# An antibody Fv against a helix-turn-helix regulator from Mucilaginibacter

A small helical protein poses an awkward chemical problem. Its exposed hydrocarbon lies among charged and polar groups, so a binder has to cover the greasy parts without stranding a charge away from water. Our example was an XRE-family helix-turn-helix transcriptional regulator from Mucilaginibacter, and our binder was an antibody Fv with heavy (HC) and light (LC) chains.

The target sequence: MSTIKEQDFLKKLGSKIRSQRNEKKISLNQLATQFGFEKSSISKLENGKSNSTILTLMKLSHALNVPMERFFH

The starting Fv: VH: QVQLVQSGPEVKKPGTSMKISCKASGFTSTSYLVQWVRQARGQRLEWIGWIYAKKGITNYAQKFQERVTITRDMSTSTAYMELSSLRSEDTAVYYCAALVGSPISLWYWGQGTLVTVSS VL: DIQMTQSPSSLSASVGDRVTITCRASQSIGRSLNWYQQKPGRAPKLLIYAASRLQSGVPSRFSGSGSGTDFTLTISSLQPEDFATYYCQQDKSDLLTFGQGTKLEIK

Co-folded model of the target and the binder:
């Protein structure tokens, strides 16, 4: 269930997540080993190639120590 | 102090509805998720559903989907869980637990609310 | 829905014993697995998140391991206050599910 608007939203969301992770200097490998994320799943999310659950976004917010709203600006 | 304080115990008749509250305090963000879980005496934990408070987005376990409504009031930082068409099997302790989007514990739990359904 | 199966359903052990409790998911959940301790009349208490991350304030005798479908909770040296029921919960999907619990009795 993916429309043009949904694809655009996922691209923006993914880009913002990557930007916040990079600002914190946290690698995908650190997310995997220290916080339990799957590297391929987060990579797909950051590239706008997959949908995310609210739980995943909340867990990323905790791991990155960033308010979840930062993912949407 | 992050706290989740739930409303007090209730006694209900079959076929009626109950609505319990879960008030959050000490949170520094409106970006929190509240899950609802119940436990009948001597039984396992049973997940009911959750709400993402900021957007009002919910998900419910299939078992409860026709009878449960989870809501929130952002002005009071309170989540609510309403269960309709109550049966004696719904007698349980109902818990809320919150996930906050900053460096607080992943899941804080309320104290529980006993709901007794008897004829 | 993702089904979570715990083993054993109950366990008796002595103070000082090493105790292992397992949890199996019906499909891969990566490392999205929480462990809770629940004492009678009390709300569950989070022990372990992300399969192996110890929650703040939890004694280091508790540890978690596993990924994919098979997970374990280990108590390295059982203490009297560890008498409780233990639950796993997956948080991979938006439809969270709990295992049926493992009751740990101390003899």

Every structure and outcome here came from computation, and none was measured. Numbering runs sequentially along each chain, without an antibody scheme, and residues lacking an HC or LC label belong to the target. A script chose the changes, and each variant was compared with the parent, meaning the best design up to that point. At the outset, the Fv could not be placed reliably on the target.

## The CDR3 loops and LC CDR1

When HC V100E and LC D91E were modeled together, one in each CDR3, the predicted complex was essentially unaffected. Neither the parent nor the variant settled into a credible position, so there were no contacts to interpret. We kept the starting design.

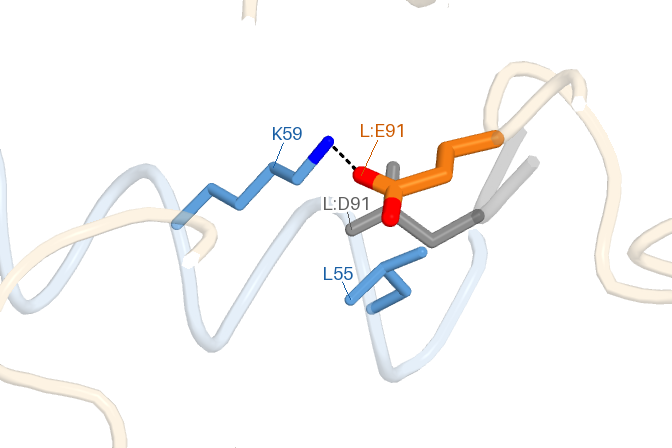
LC D91E near target L55 and K59, with the old side chain gray, the new one orange and target residues blue, as in all the close-ups. These views use one predicted model apiece and draw its polar contacts as dashes; the description keeps to bonds found in a majority of the models.

When HC S102Q in CDR3 and LC S32D in CDR1 were introduced, the predicted complex was tighter. Now we had a pose to read. HC Q102 lay against H62, and LC D32 formed a salt bridge with K59. Glutamine reaches farther than serine, and aspartate offers lysine a complementary charge, so either could have helped. This variant became the parent.

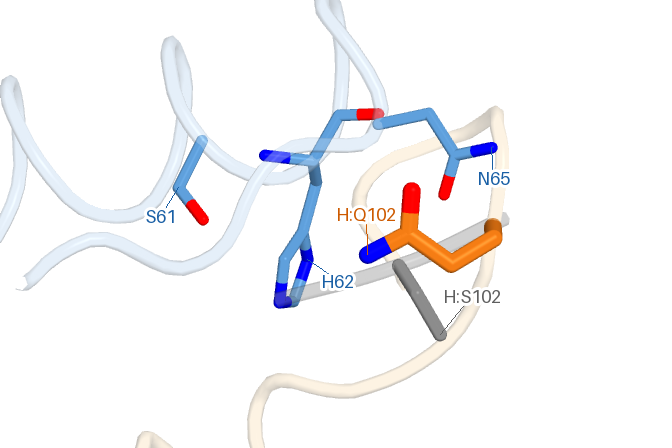
HC S102Q with target S61, H62 and N65, the old binder overlaid on the new pose.

Once HC I104V and LC D91E were made in the CDR3 loops, the Fv was expected to grip more tightly than the parent. HC I104 had only grazed H62, and the smaller valine made no lasting contact. LC E91 kept the aspartate's contact with L55 and its salt bridge to K59, but dropped a backbone hydrogen bond to that lysine. Elsewhere, HC I57 left I54, and LC D32 lost its bridge. Glutamate's extra methylene may suit a spot where leucine and lysine meet, although the contacts alone did not explain the gain. Both changes went forward.

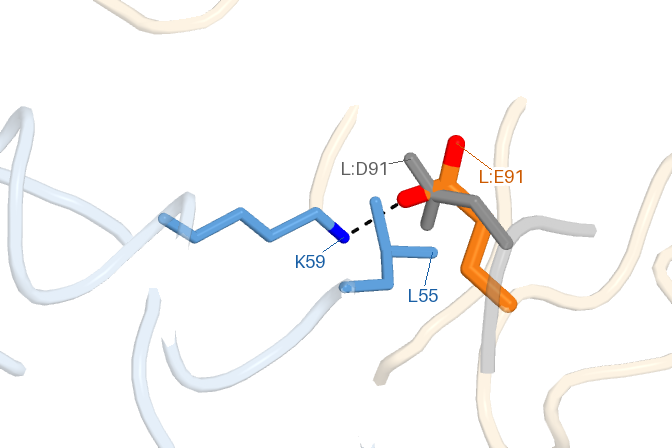
LC D91E beside target L55 and K59.

Our model estimated that HC Q102Y, in CDR3, diminished binding. The glutamine had rested on H62 and hydrogen-bonded to its backbone, whereas tyrosine found no steady partner. LC D32 regained its bridge to K59, yet the variant still fell behind. A flexible amide apparently fitted here better than a rigid ring, and the parent stayed.

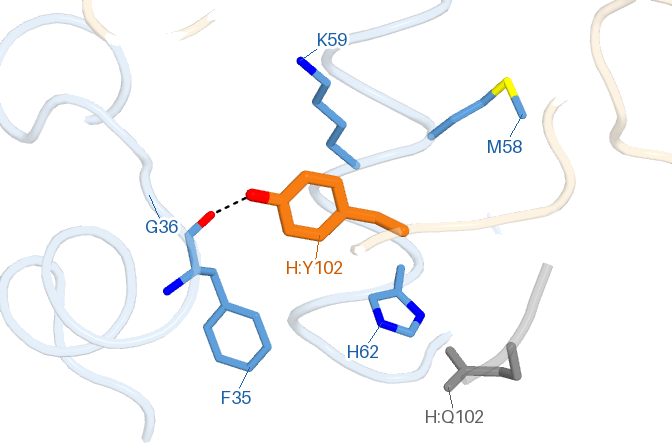
HC Q102Y with target F35, K59, H62 and their neighbors, the old binder overlaid on the new pose.

## The heavy chain opposite I54, L55 and M58

When HC L33V in CDR1 and HC W107L in CDR3 were modeled, the predicted complex was greatly destabilized. In the parent, HC L33 sat against M58, and HC W107 brushed L55. The variant had no dependable pose. Both changes removed bulk, which could have loosened the nonpolar contact or the support beneath the loops, but we could not separate their effects. Neither was kept.

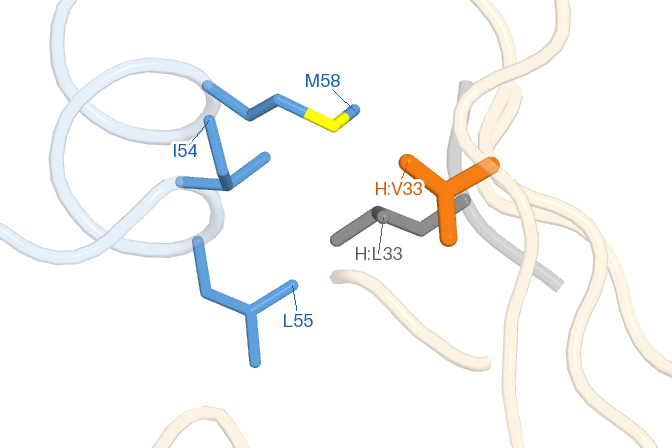
HC L33V near target I54, L55 and M58.

When HC Y52E was introduced in CDR2, the predicted complex was far weaker. The tyrosine had covered I54, M58 and M68, and with glutamate the Fv could no longer be placed with confidence. An aromatic ring gives such side chains a broad surface to lean on, while a carboxylate is costly to bury among them. That mismatch was the likely cause, and the tyrosine stayed.

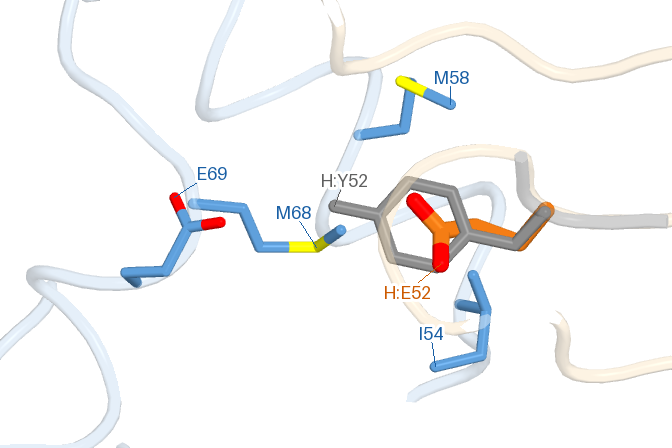
HC Y52E with target I54, M58, M68 and E69, the variant overlaid on the earlier pose.

## Around K59 and H62

Once LC Y49F in the framework and LC E91D in CDR3 were made, the Fv was predicted to hold the target more loosely. Neither ring at LC 49 made steady contact. LC D91 still bridged to K59, lay against it and added a backbone hydrogen bond, but no longer touched L55.

The effects spread. HC Q102 gained a hydrogen bond to N65, LC R31 met G36, and LC D32 paired with K59. Meanwhile, HC L33 and HC Y52 came off M58, and LC R53 lost its bond to the T33 backbone. The new contacts seemingly could not repay the lost nonpolar cover, so we kept the parent.

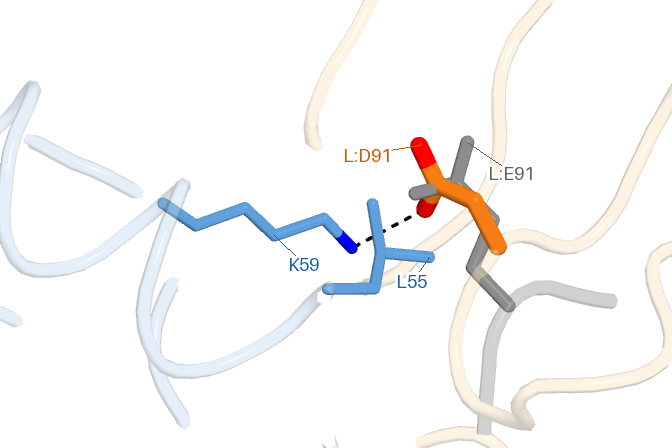
LC E91D beside target L55 and K59.

Our model estimated that HC Q102Y combined with LC Y49F reduced binding. Once more the hold of HC 102 on H62 vanished, and LC 49 remained out of steady contact. Since HC Q102Y had already fallen short alone, it was the simpler explanation. The parent was retained.

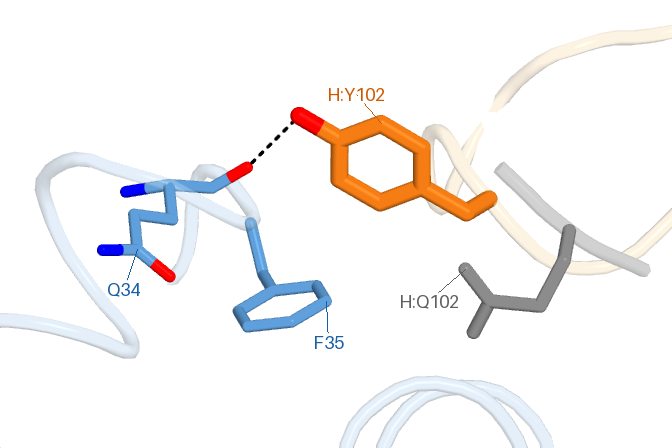
HC Q102Y with target Q34 and F35, the old binder overlaid on the new pose.

When HC Q102Y and HC S105P were modeled together in CDR3, the predicted complex was destabilized. This time the tyrosine lay against N65, having given up H62. Proline touched H62 but, lacking a hydroxyl, could not reproduce the serine's hydrogen bond. HC I57 returned to I54, and LC D32 to K59. Losing the polar bonds to the histidine probably outweighed those gains, and we dropped both changes.

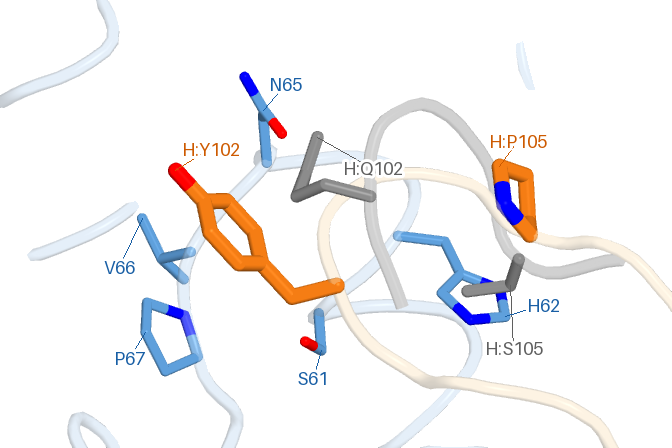
HC Q102Y and HC S105P with target H62, N65 and their neighbors, the old binder overlaid on the new pose.

When HC S105R was introduced alone in that loop, the predicted complex was weaker. The serine's hydrogen bond to H62 disappeared, and arginine pressed against K59, setting one positive charge beside another. LC D32 again bridged to K59 without rescuing the variant. Like proline, arginine suggested the value of a small hydroxyl here, and HC S105 stayed.

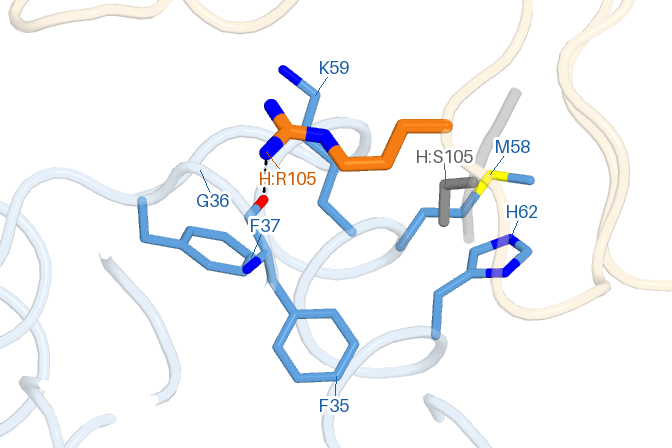
HC S105R with target K59, H62 and surrounding residues.

## The flanks, near T53 and T33 to G36

Once LC S93Y and LC D94L were made in CDR3, the expected grip was much looser than the parent's. The serine had skimmed T53 and the aspartate had rested against it, but the variant yielded no trustworthy pose. Two larger, greasier side chains may have crowded this polar edge, though neither was tested alone. We kept the parent.

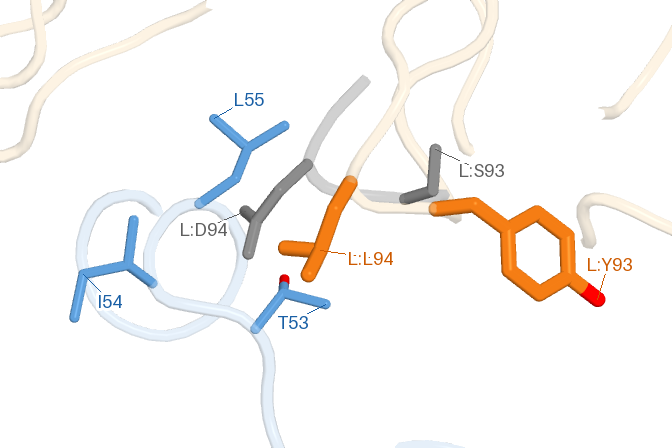
LC S93Y and LC D94L near target T53, I54 and L55.

Our model estimated that LC A50E, in CDR2, sharply diminished binding. The alanine had nestled against G36, and with glutamate no reliable pose remained. Glycine has no side chain, so its partner approaches the backbone closely. There was probably little room for a long, charged group, and the alanine stayed.

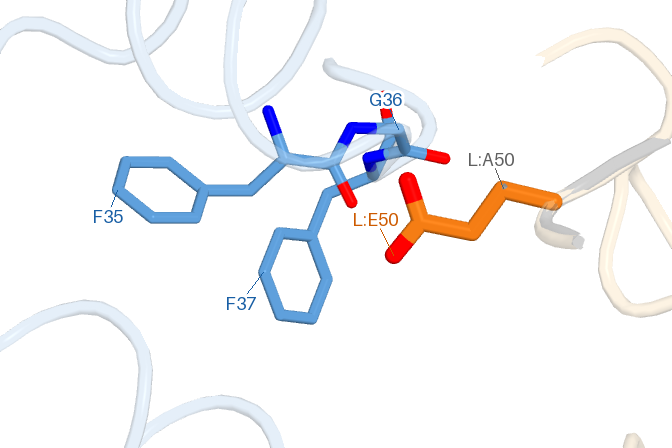
LC A50E with target F35, G36 and F37, the variant overlaid on the earlier pose.

When HC G101L in CDR3 and LC R53Q in CDR2 were modeled, the predicted complex was less stable. The glycine had only just reached H62, whereas leucine contacted M58, and LC D94 gained a hydrogen bond to the I54 backbone. However, LC R53 had lain along Q34 and bonded to the backbone of T33 and Q34, and glutamine kept none of this. Arginine is a long donor well suited to backbone carbonyls, so its loss was a plausible cause, as was stiffening the loop by replacing glycine. The parent stayed.

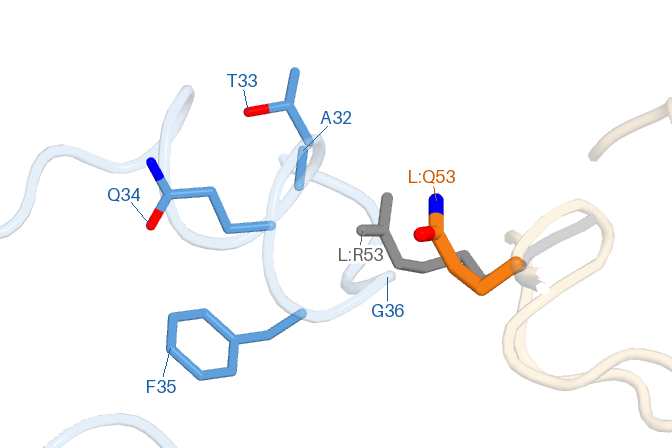
LC R53Q beside target T33, Q34 and their neighbors.

When HC Q102H in CDR3 and LC R53T in CDR2 were introduced, the predicted complex was looser. The histidine abandoned H62, hydrogen-bonded to the side chain and backbone of N65, and lay along N65, V66 and P67. HC S31 bonded to E69, LC R31 reached G36, and LC D32 bridged to K59. The short threonine, though, lost the arginine's hold on T33 and Q34. Those older anchors may have mattered more than all the additions, and neither change was kept.

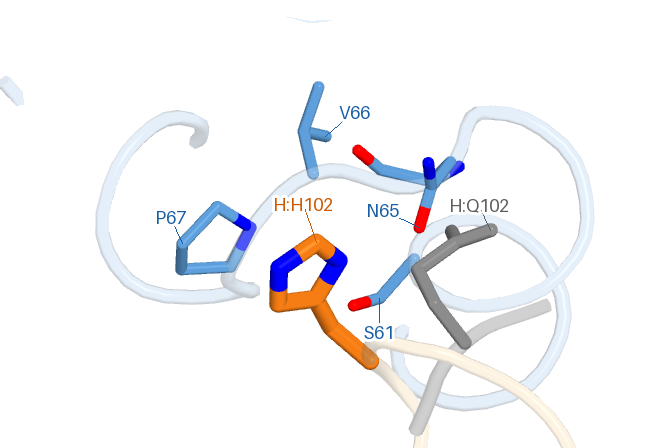
HC Q102H with target S61, N65, V66 and P67, the old binder overlaid on the new pose.

## HC CDR3, the LC framework and LC CDR3

Once HC L106I in CDR3 and LC Y49F in the framework were made, the Fv was expected to grip more tightly. Neither position touched the target steadily, before or after, but HC V104 now met F35. Moving a branch and removing a hydroxyl may have adjusted how the loop sat. LC Y49F had also appeared in poorer variants, and neither change was isolated, so the credit went to the pair. This variant became the parent.

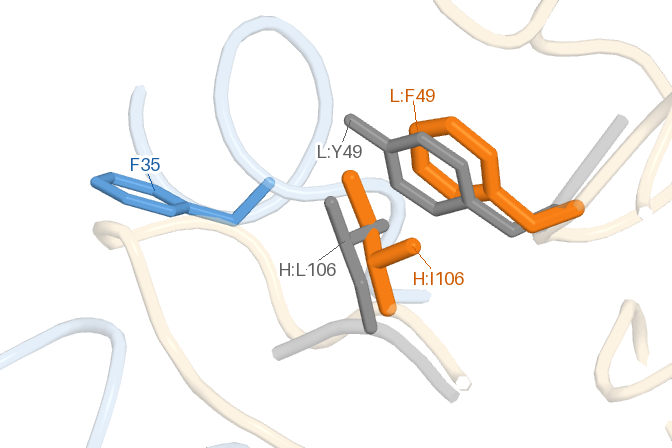
HC L106I and LC Y49F with target F35.

Our model estimated that LC D94R, in CDR3, boosted binding. The aspartate had rested on T53, while arginine made only glancing contact, and nearby LC L96 now settled against L55. No new salt bridge explained the result. Perhaps a flexible, water-loving side chain let the loop shift toward the leucine, which would also fit the poor variant containing LC D94L. We carried the change forward.

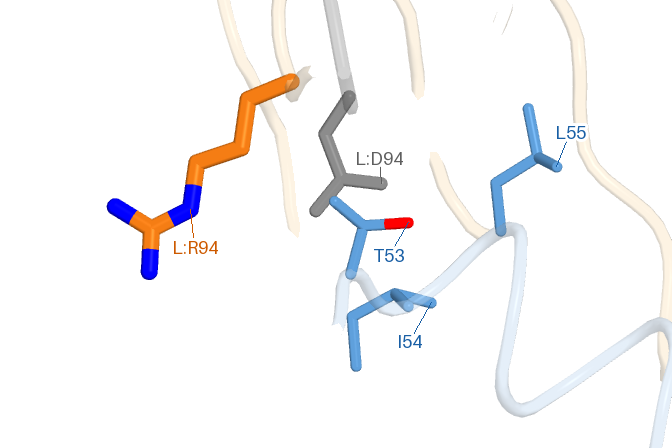
LC D94R near target T53, I54 and L55.

## The whole interface

The best design overall carried HC S102Q, I104V and L106I, together with LC S32D, Y49F, D91E and D94R. It was predicted to bind far better than the start, with a moderately confident interface.

The final Fv: VH: QVQLVQSGPEVKKPGTSMKISCKASGFTSTSYLVQWVRQARGQRLEWIGWIYAKKGITNYAQKFQERVTITRDMSTSTAYMELSSLRSEDTAVYYCAALVGQPVSIWYWGQGTLVTVSS VL: DIQMTQSPSSLSASVGDRVTITCRASQSIGRDLNWYQQKPGRAPKLLIFAASRLQSGVPSRFSGSGSGTDFTLTISSLQPEDFATYYCQQEKSRLLTFGQGTKLEIK

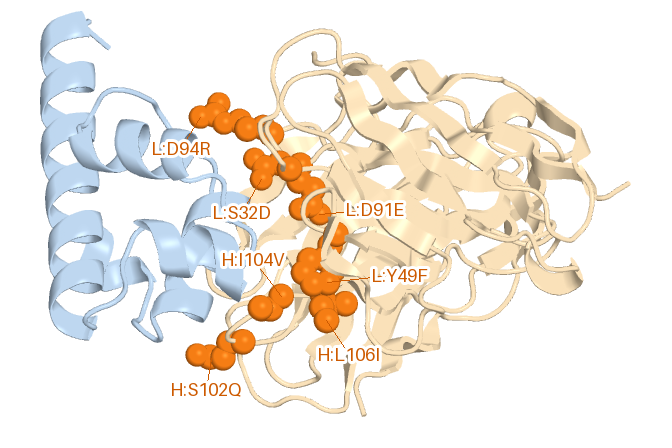
The final complex, with the target pale blue, the binder pale orange and side chains differing from the start as orange spheres.

So what did this target want? The predictions favored nonpolar cover for the helical patch of I54, L55, M58 and M68. That meant an aromatic ring at HC 52, joined by HC L33, W50 and L99 and by LC L96. Around H62, they favored neutral hydrogen-bonding groups: glutamine at HC 102, which also reached N65, serines at HC 31 and 105, and the backbone of HC G101. HC P103 and V104 covered F35.

Charges were favored where they had a partner or access to water. LC E91 paired with K59 while touching L55, and HC K54 paired with E69. On the flanks, the preference was for a small residue at LC 50, a long donor at LC 53 for the Q34 backbone, and arginine over aspartate at LC 94.

The predictions argued against acids facing the nonpolar patch or G36, a positive charge beside K59, and rings at HC 102. They also discouraged shrinking HC L33 and W107 together, or putting bulky hydrophobes at both LC 93 and 94. Finally, they gave no reason to chase extra contacts for their own sake, since the bridge from LC D32 to K59 kept returning in poorer variants and was absent from the final design.